Designing a minibinder for a YCII-related domain

The target is a YCII-related domain-containing protein from Actinomycetes. All structures and outcomes here are computed, and no affinity has been measured.

Target sequence: MQFIMWSSHSPESEAGTPPSPELMADMAEFMNEVAQAGILVTAGGCPPSSQVVRITSEGGKITHTDGPFTETKELIGGFAIVDVKSMEEAVEWSTRFFKVGGGDGYGYVSPLFTGAGD

Starting design: SEEKKEKIKIIVENFLKGFSSEQIKELIKIVEKYFEKGGLSIEEFKEELRKYLTPIEISILIFLLFYFIQ

Here is the predicted structure of the unmutated complex.
């Protein structure tokens, strides 16, 4: 079963605060475990909101707003698509990601339907 | 810069623990070339990485690099 998972940048990351060597090492090691588990379909990341454009459609009017934004909790800092046995397993991987990262933030896990089946 | 090189070293060594010291050195050089002015294009970077890494490993490495270095 496929799930999409994403999280926002932490306040530190959104502000451009450099990551510690320990954070980088621990996350790199965690991602090695992810690779070895064979569950990853794809993953990616986005820069802090200062490089993001928001597109708004209201009453047929389209507008663009350049970041940075103060409300970033739904914005993607990082995402992954995984193929696992259950929602519980997907949530477990997302929980481990947050434990390794150690920062405040929001993460989301959703079933993913692509129209190709499953 | 020396800070960027140190970050690259930490990421590559900890993500690719199963690789030989020689492979790690070559991979670090490839990543450093990508971040240099006038360095590798993203397509050239991916082609060099394919010599050592699977597509999934390349995706994760790119994720880690842009998440932490950019």
């Amino acid at each position: 079963m496929q799930f999409i998972m994403w999280s926002s940048h932490s306040p530190e990351s959104e502000a451009g605060t450099p990551p510690s060597p320990e954070l980088m090492a621990d996350m790199a090691e965690f991602m090695n475990e992810v690779a070895q588990a064979g569950i990853l379909v794809t993953a990616g990341g986005c820069p802090p909101s200062s490089q993001v454009v928001r597109i708004t459609s209201e009453g047929g009017k389209i507008t663009h707003t350049d970041g940075p934004f103060t409300e970033t909790k739904e914005l993607i800092g990082g995402f992954a698509i995984v193929d696992v046995k259950s929602m519980e397993e997907a949530v477990e991987w997302s929980t481990r990601f947050f434990k390794v990262g150690g920062g405040d933030g929001y993460g989301y896990v959703s079933p993913l339907f692509t129209g190709a089946g499953d | 810069s020396e800070e960027k090189k140190e970050k690259i070293k930490i990421i590559v060594e900890n993500f690719l623990k199963g690789f030989s010291s020689e492979q790690i050195k070559e991979l670090i050089k490839i990543v450093e070339k990508y971040f240099e002015k006038g360095g590798l294009s993203i397509e050239e970077f991916k082609e060099e990485l394919r010599k050592y890494l699977t597509p999934i490993e390349i995706s994760i490495l790119i994720f880690l690099l842009f998440y932490f270095i950019q």

The 70-residue binder rests on the target through helices 1 and 4. Its Lys7, Ile10, Asn14 and Phe15 follow the target helix from Pro21 to Asn32, and its Lys17 forms a salt bridge with target Glu29. From helix 4, Ile60, Phe63, Leu64 and Phe68 cover a largely nonpolar surface that includes target Met24, Met27, Met31, Gly44 and Gly45. Every substitution is made in the binder, and each design is compared with the reference, the best design so far.

1. Problem: Is the target predicted to be bound less tightly after Ile24→Lys? Solution: No, about equally tightly. This helix 2 position makes no lasting target contact with either side chain, which probably explains why a charge is tolerated. The starting design remains the reference.

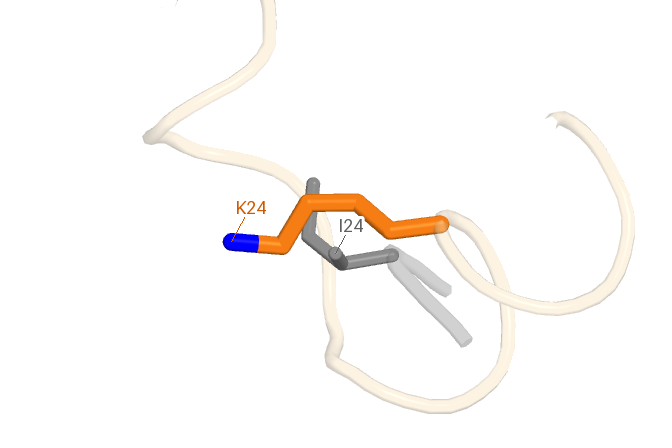
Ile24→Lys, with the old side chain gray and the new one orange; target residues, blue in close-ups, are too distant to be drawn here. These views use one predicted model apiece and draw its polar contacts as dashes; the text goes by what most predictions agree on, which may be fewer bonds.

2. Problem: Is the design with Lys7→Gln, Val31→Gly and Lys37→Pro a predicted gain or loss for binding? Solution: Seemingly a gain. Gln7 lies against target Met24 as lysine did, while binder positions 31 (helix 2) and 37 (a loop) stay off the interface. Binder Tyr67 picks up target Gly77, and Asn14 loses target Glu29. These shifts single out no cause, and all three substitutions enter the reference.

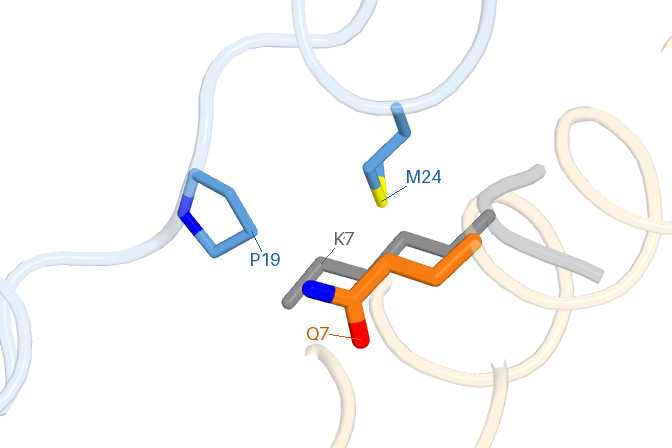
Lys7→Gln beside target Pro19 and Met24.

3. Problem: Is the Gln70→His design predicted to bind more strongly or more weakly than the reference? Solution: More strongly. At the binder's C-terminus, glutamine touches target Pro48, whereas histidine also reaches Pro47. A flat ring plausibly fits well against these proline rings. His70 is carried forward.

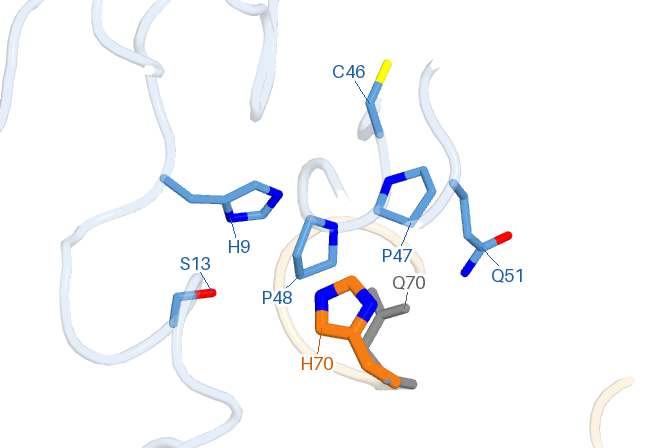
Gln70→His near target His9, Pro47 and Pro48.

4. Problem: Does predicted binding go up, go down or stay flat after Ile10→Glu and Phe66→Pro? Solution: Far down, and the binder can no longer be placed reliably. In the reference, Ile10 nestles among target Pro21, Met24 and Ala25, and Phe66 covers target Gly45. A charge on that nonpolar patch or a proline within helix 4 could each be responsible. Neither is kept.

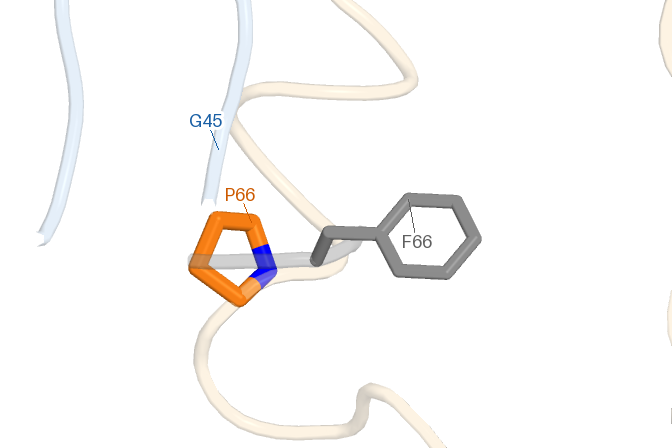
Phe66→Pro beside target Gly45, with the variant laid onto the earlier design's pose.

5. Problem: Are Ser59→Tyr and Phe63→Ile bad news for predicted binding? Solution: Yes, very bad, leaving no trustworthy model of the complex. Binder Ser59 only grazes target Thr42 and Ala43, while Phe63 spreads across target Met31, Ala43, Gly44, Gly78 and Phe97. Tyrosine may crowd the target strand, and isoleucine may cover too little, but their effects cannot be separated. The reference stands.

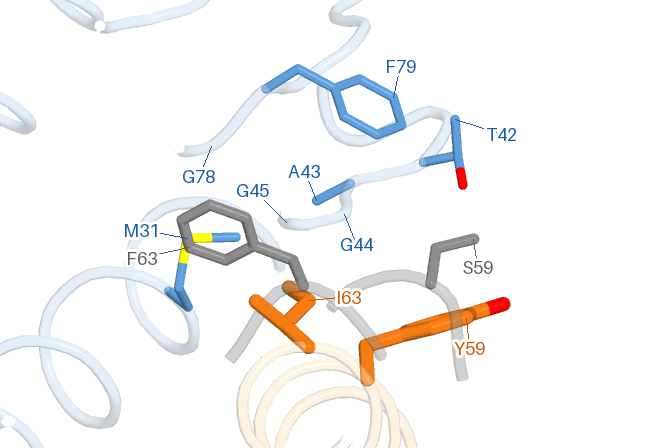
Phe63→Ile and Ser59→Tyr near target Met31, Thr42, Ala43, Gly44 and Gly78.

6. Problem: Is the target expected to be held less tightly after Ile56→Ser? Solution: No, about as tightly. From helix 4, isoleucine leans on target Leu40 and Val41, whereas serine just brushes Leu40. This hydrophobic contact apparently contributes little. The reference keeps Ile56.

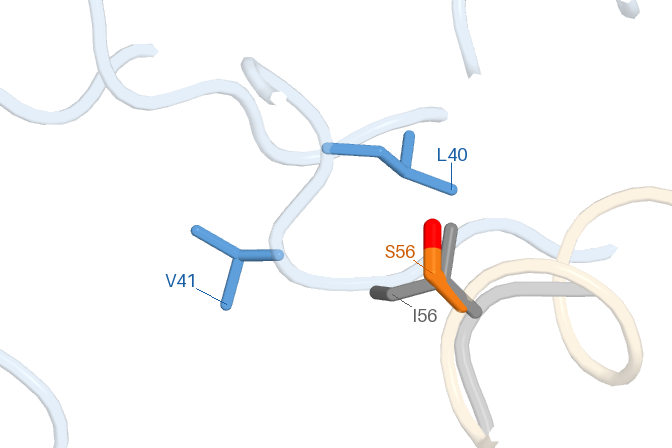
Ile56→Ser beside target Leu40 and Val41.

7. Problem: Do Asn14→His, Tyr67→Arg and His70→Gln amount to a predicted gain or loss? Solution: Seemingly neither. His14 keeps target Ala25 and adds a hydrogen bond to Glu29. Arg67 gives up tyrosine's contacts with target Gly78 and Phe97 but hydrogen-bonds to His9 and the Ser8 backbone. Gln70 loses target Pro47, and binder Lys17 and Phe68 lose some contact too. The new polar bonds may offset these losses. The reference is unchanged.

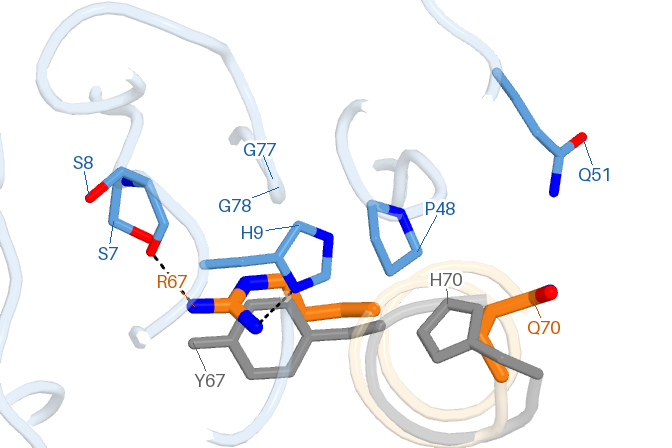
Tyr67→Arg and His70→Gln near target Ser8, His9, Pro48 and Gly77.

8. Problem: Is the Asn14→Phe design a stronger or weaker predicted binder than the reference? Solution: Neither, about on par. The ring extends from target Ala25 to Glu29, but binder Lys17 loses its close packing with that glutamate, so one contact may simply replace another. Asn14 stays.

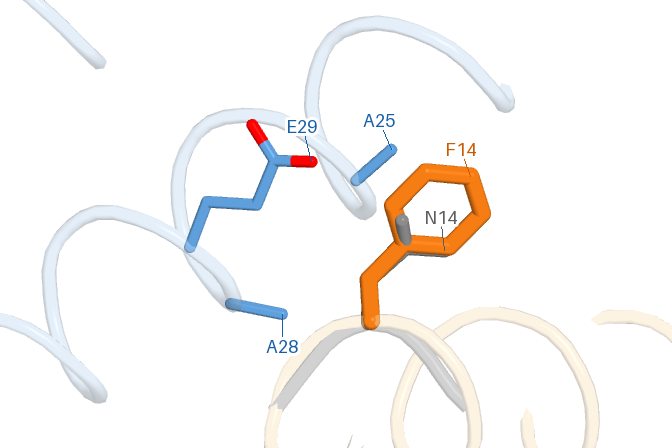
Asn14→Phe near target Ala25, Ala28 and Glu29.

9. Problem: Is predicted binding up, down or flat after Leu64→Ser and Phe66→Leu? Solution: Sharply down, with no dependable binding arrangement. Binder Leu64 ordinarily fits against target Met27, Ala28 and Met31, a greasy patch that small, polar serine would fill poorly. The ring over target Gly45 disappears as well, so either substitution could contribute. Both are discarded.

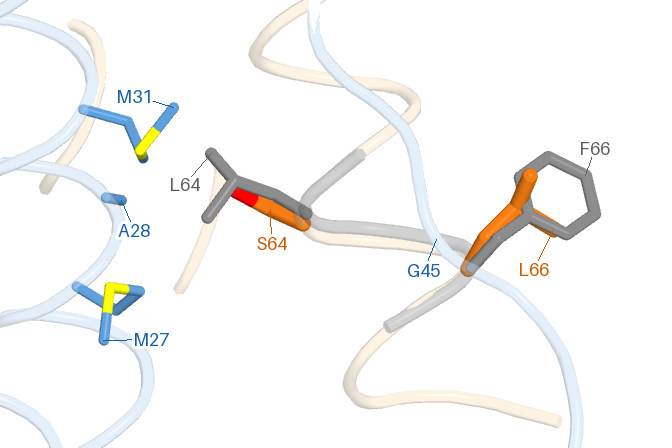
Leu64→Ser and Phe66→Leu near target Met27, Ala28, Met31 and Gly45.

10. Problem: Do Glu3→Pro, Phe15→Pro and Phe68→Tyr spell trouble for predicted binding? Solution: Yes, serious trouble. Pro3 loses target Pro18, and Pro15 loses target Ala28, Met31 and Asn32, including a backbone hydrogen bond. Binder Lys17's salt bridge also goes, despite some new contacts elsewhere. Tyr68 keeps phenylalanine's partners, so suspicion falls on the prolines, which may distort helix 1, though that is unproven. The reference holds.

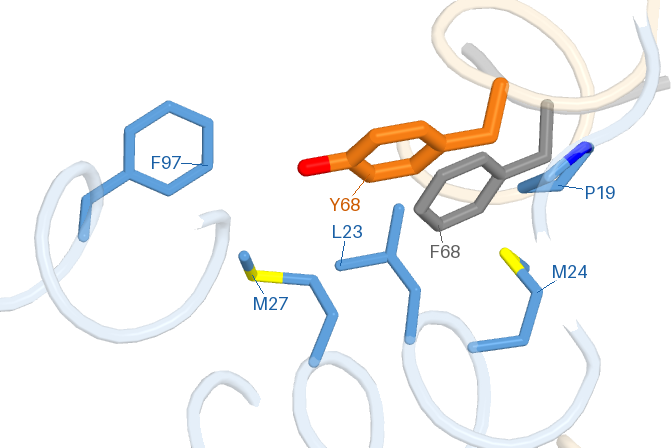
Phe68→Tyr among target Pro19, Leu23, Met24 and Met27.

11. Problem: Is the target predicted to be bound less tightly after Asn14→Lys and Phe15→Arg? Solution: Yes, much less tightly. Lys14 still touches target Ala25. Arg15 hydrogen-bonds to target Asn32 but abandons Ala28 and Met31, and binder Ile60 loses target Ala35. Since position 14 has tolerated other residues, losing the nonpolar ring at 15 is the likelier cause. Neither substitution is retained.

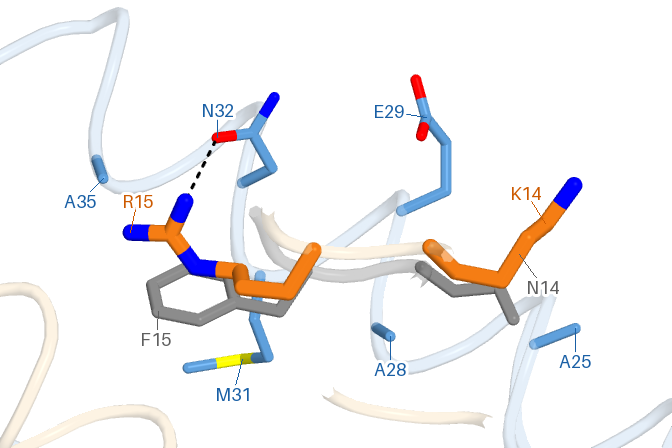
Phe15→Arg and Asn14→Lys near target Ala25, Ala28, Met31 and Asn32.

12. Problem: Is Phe66→Leu alone a predicted gain or loss for binding? Solution: Seemingly a loss. Leucine still meets target Gly45, but binder Tyr67 loses target His9 and His70 loses target Pro47. A flat ring may lie better over glycine and steady the end of helix 4. The drop is milder than in design 9, suggesting that Leu64→Ser adds harm there. Phe66 stays.

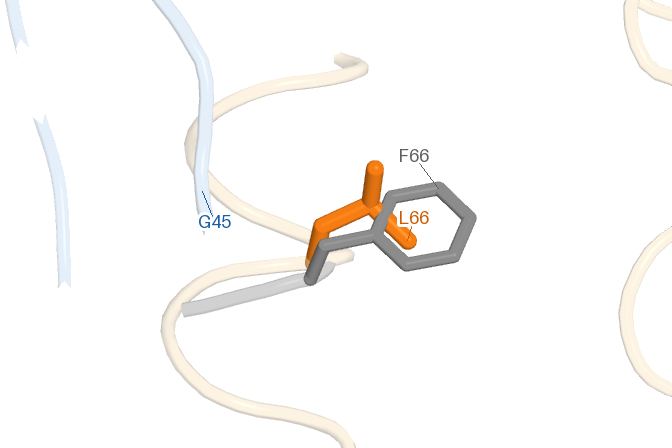
Phe66→Leu beside target Gly45.

13. Problem: Is the design with Phe15→Val and Phe68→Ile predicted to be stronger or weaker than the reference? Solution: Weaker. Val15 keeps target Ala28 and the backbone hydrogen bond to Asn32 but no longer reaches Met31. Ile68 retains target Pro19 and Met27 while losing Leu23 and Met24. Both remain hydrophobic, so reduced size or altered shape probably matters, though each one's share is unknown. The reference keeps both rings.

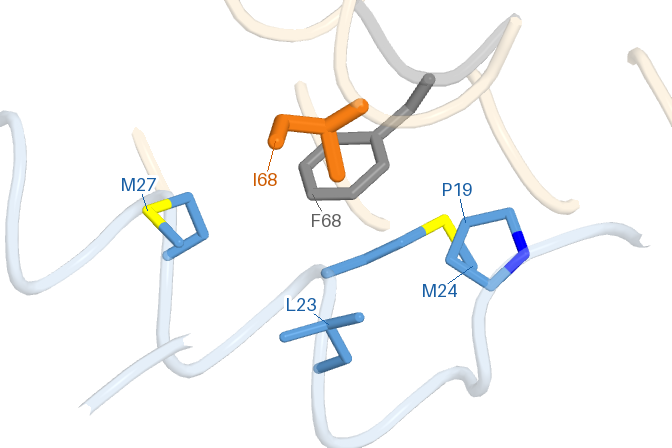
Phe68→Ile near target Pro19, Leu23, Met24 and Met27.

14. Problem: Does computed binding go up, go down or stay flat after His70→Glu? Solution: Far down. Glutamate loses target Pro47 and scarcely reaches Pro48, while binder Glu3, Phe63 and Tyr67 also shed contacts. Similarly sized glutamine is much better tolerated here, so negative charge is the likely problem. His70 remains.

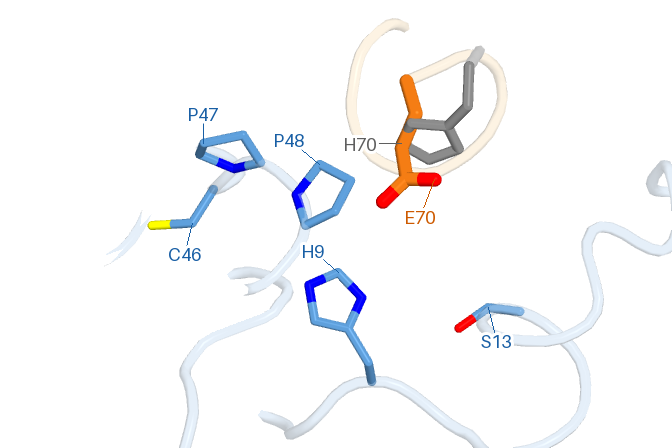
His70→Glu near target His9, Pro47 and Pro48.

15. Problem: Is Ser59→Trp bad news for modelled binding? Solution: Yes, very bad, and no convincing complex emerges. Serine sits just within reach of target Thr42 and Ala43, where there is probably no room for an indole ring. Crowding would also fit the tyrosine in design 5. The reference keeps Ser59.

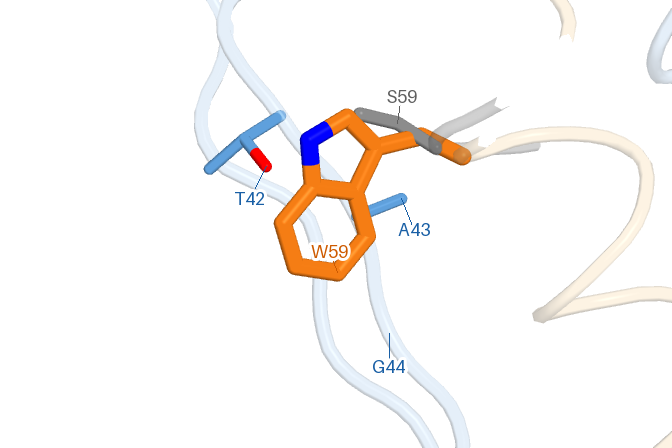
Ser59→Trp near target Thr42, Ala43 and Gly44, with the variant laid onto the earlier design's pose.

16. Problem: Is the target expected to be held less tightly after Ile56→Leu? Solution: No, about equally tightly. Leucine keeps target Leu40 and lets go of Val41. Together with the serine result, this suggests a permissive position. The reference is unchanged.

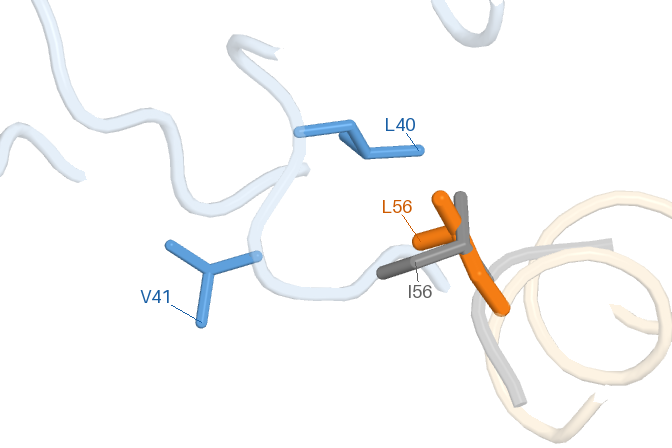
Ile56→Leu beside target Leu40 and Val41.

17. Problem: Do Phe63→Thr, Tyr67→Ser and Phe68→Leu make a predicted gain or loss? Solution: Seemingly a loss. Thr63 hydrogen-bonds to the target Ala43 backbone and keeps Gly44, but gives up Met31, Gly78 and Phe97. Ser67 loses tyrosine's partners and only skims target Gly45, and Leu68 loses target Leu23. The new bond apparently cannot replace so much aromatic surface, although no single substitution can be blamed. None is kept.

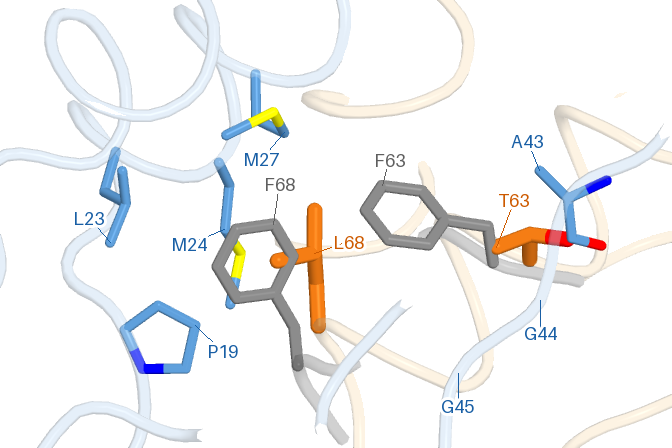
Phe63→Thr and Phe68→Leu near target Pro19, Met24, Met27, Ala43 and Gly44.

18. Problem: Is the Gln7→Ile design a stronger or weaker predicted binder than the reference? Solution: Neither, roughly level. Isoleucine adds target Pro21 to the Met24 contact, and binder Tyr67 gains hydrogen bonds to target Ser7, Ser8 and His9. However, binder Phe63, Leu64 and Phe68 each lose some packing, which may cancel the benefit. Gln7 stays.

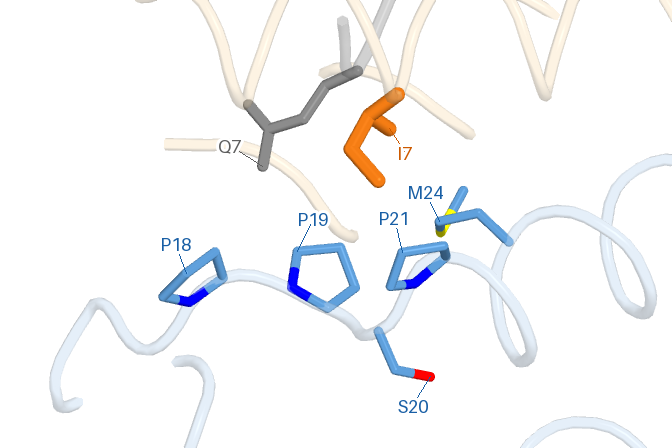
Gln7→Ile near target Pro19, Pro21 and Met24.

19. Problem: Is predicted binding up, down or flat after Glu3→Met and Ile60→Ala? Solution: Up. Met3 touches target Pro18 as glutamate did. Ala60 keeps target Met31 but releases Leu40 and Ala35, the latter now met by binder Ile56. Methionine may suit the nonpolar proline better, or alanine may let helix 4 settle more comfortably; their contributions are not separated. Both enter the reference.

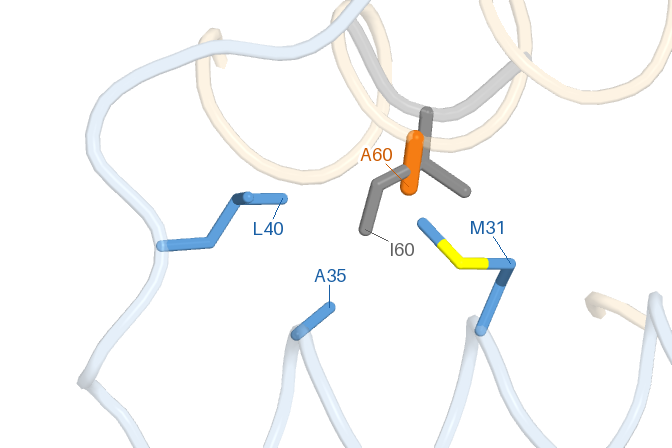
Ile60→Ala near target Met31, Ala35 and Leu40.

Design 19 is the best overall, carrying Glu3→Met, Lys7→Gln, Val31→Gly, Lys37→Pro, Ile60→Ala and Gln70→His. It is predicted to bind far better than the starting design, with a confidently modelled interface.

Final design: SEMKKEQIKIIVENFLKGFSSEQIKELIKIGEKYFEPGGLSIEEFKEELRKYLTPIEISALIFLLFYFIH

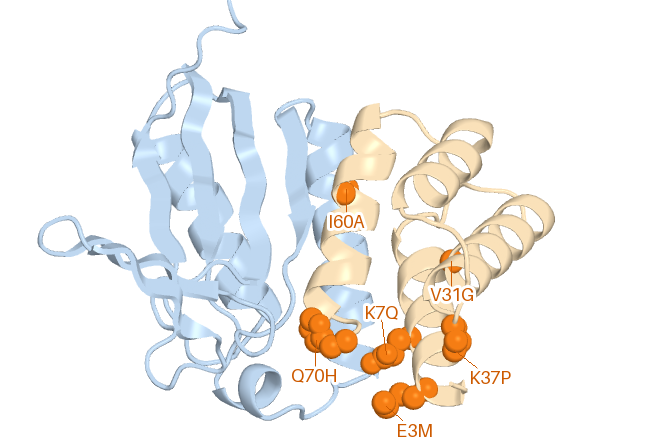
The final complex, with the target pale blue, the binder pale orange and side chains that differ from the start as orange spheres.

For this target, the predictions favor broad nonpolar coverage from binder helices 1 and 4. They support Phe66 over target Gly45 and His70 against target Pro47 and Pro48. On the evidence of combined substitutions, they also favor binder Ile10 and Leu64 against the methionine-rich target helix, and aromatic rings at binder positions 15, 63 and 68. Binder position 67 appears to accept either tyrosine's packing or arginine's hydrogen bonds, and Lys17 keeps its salt bridge to target Glu29 in the best design.

The predictions favor a small residue at binder position 59, and favor Ala60 when paired with Met3, while positions 7, 14, 24 and 56 allow some variety. They argue against bulky rings at 59 and glutamate at 70 and, less conclusively, against prolines in the contacting helices or charges in place of Ile10 and Phe15.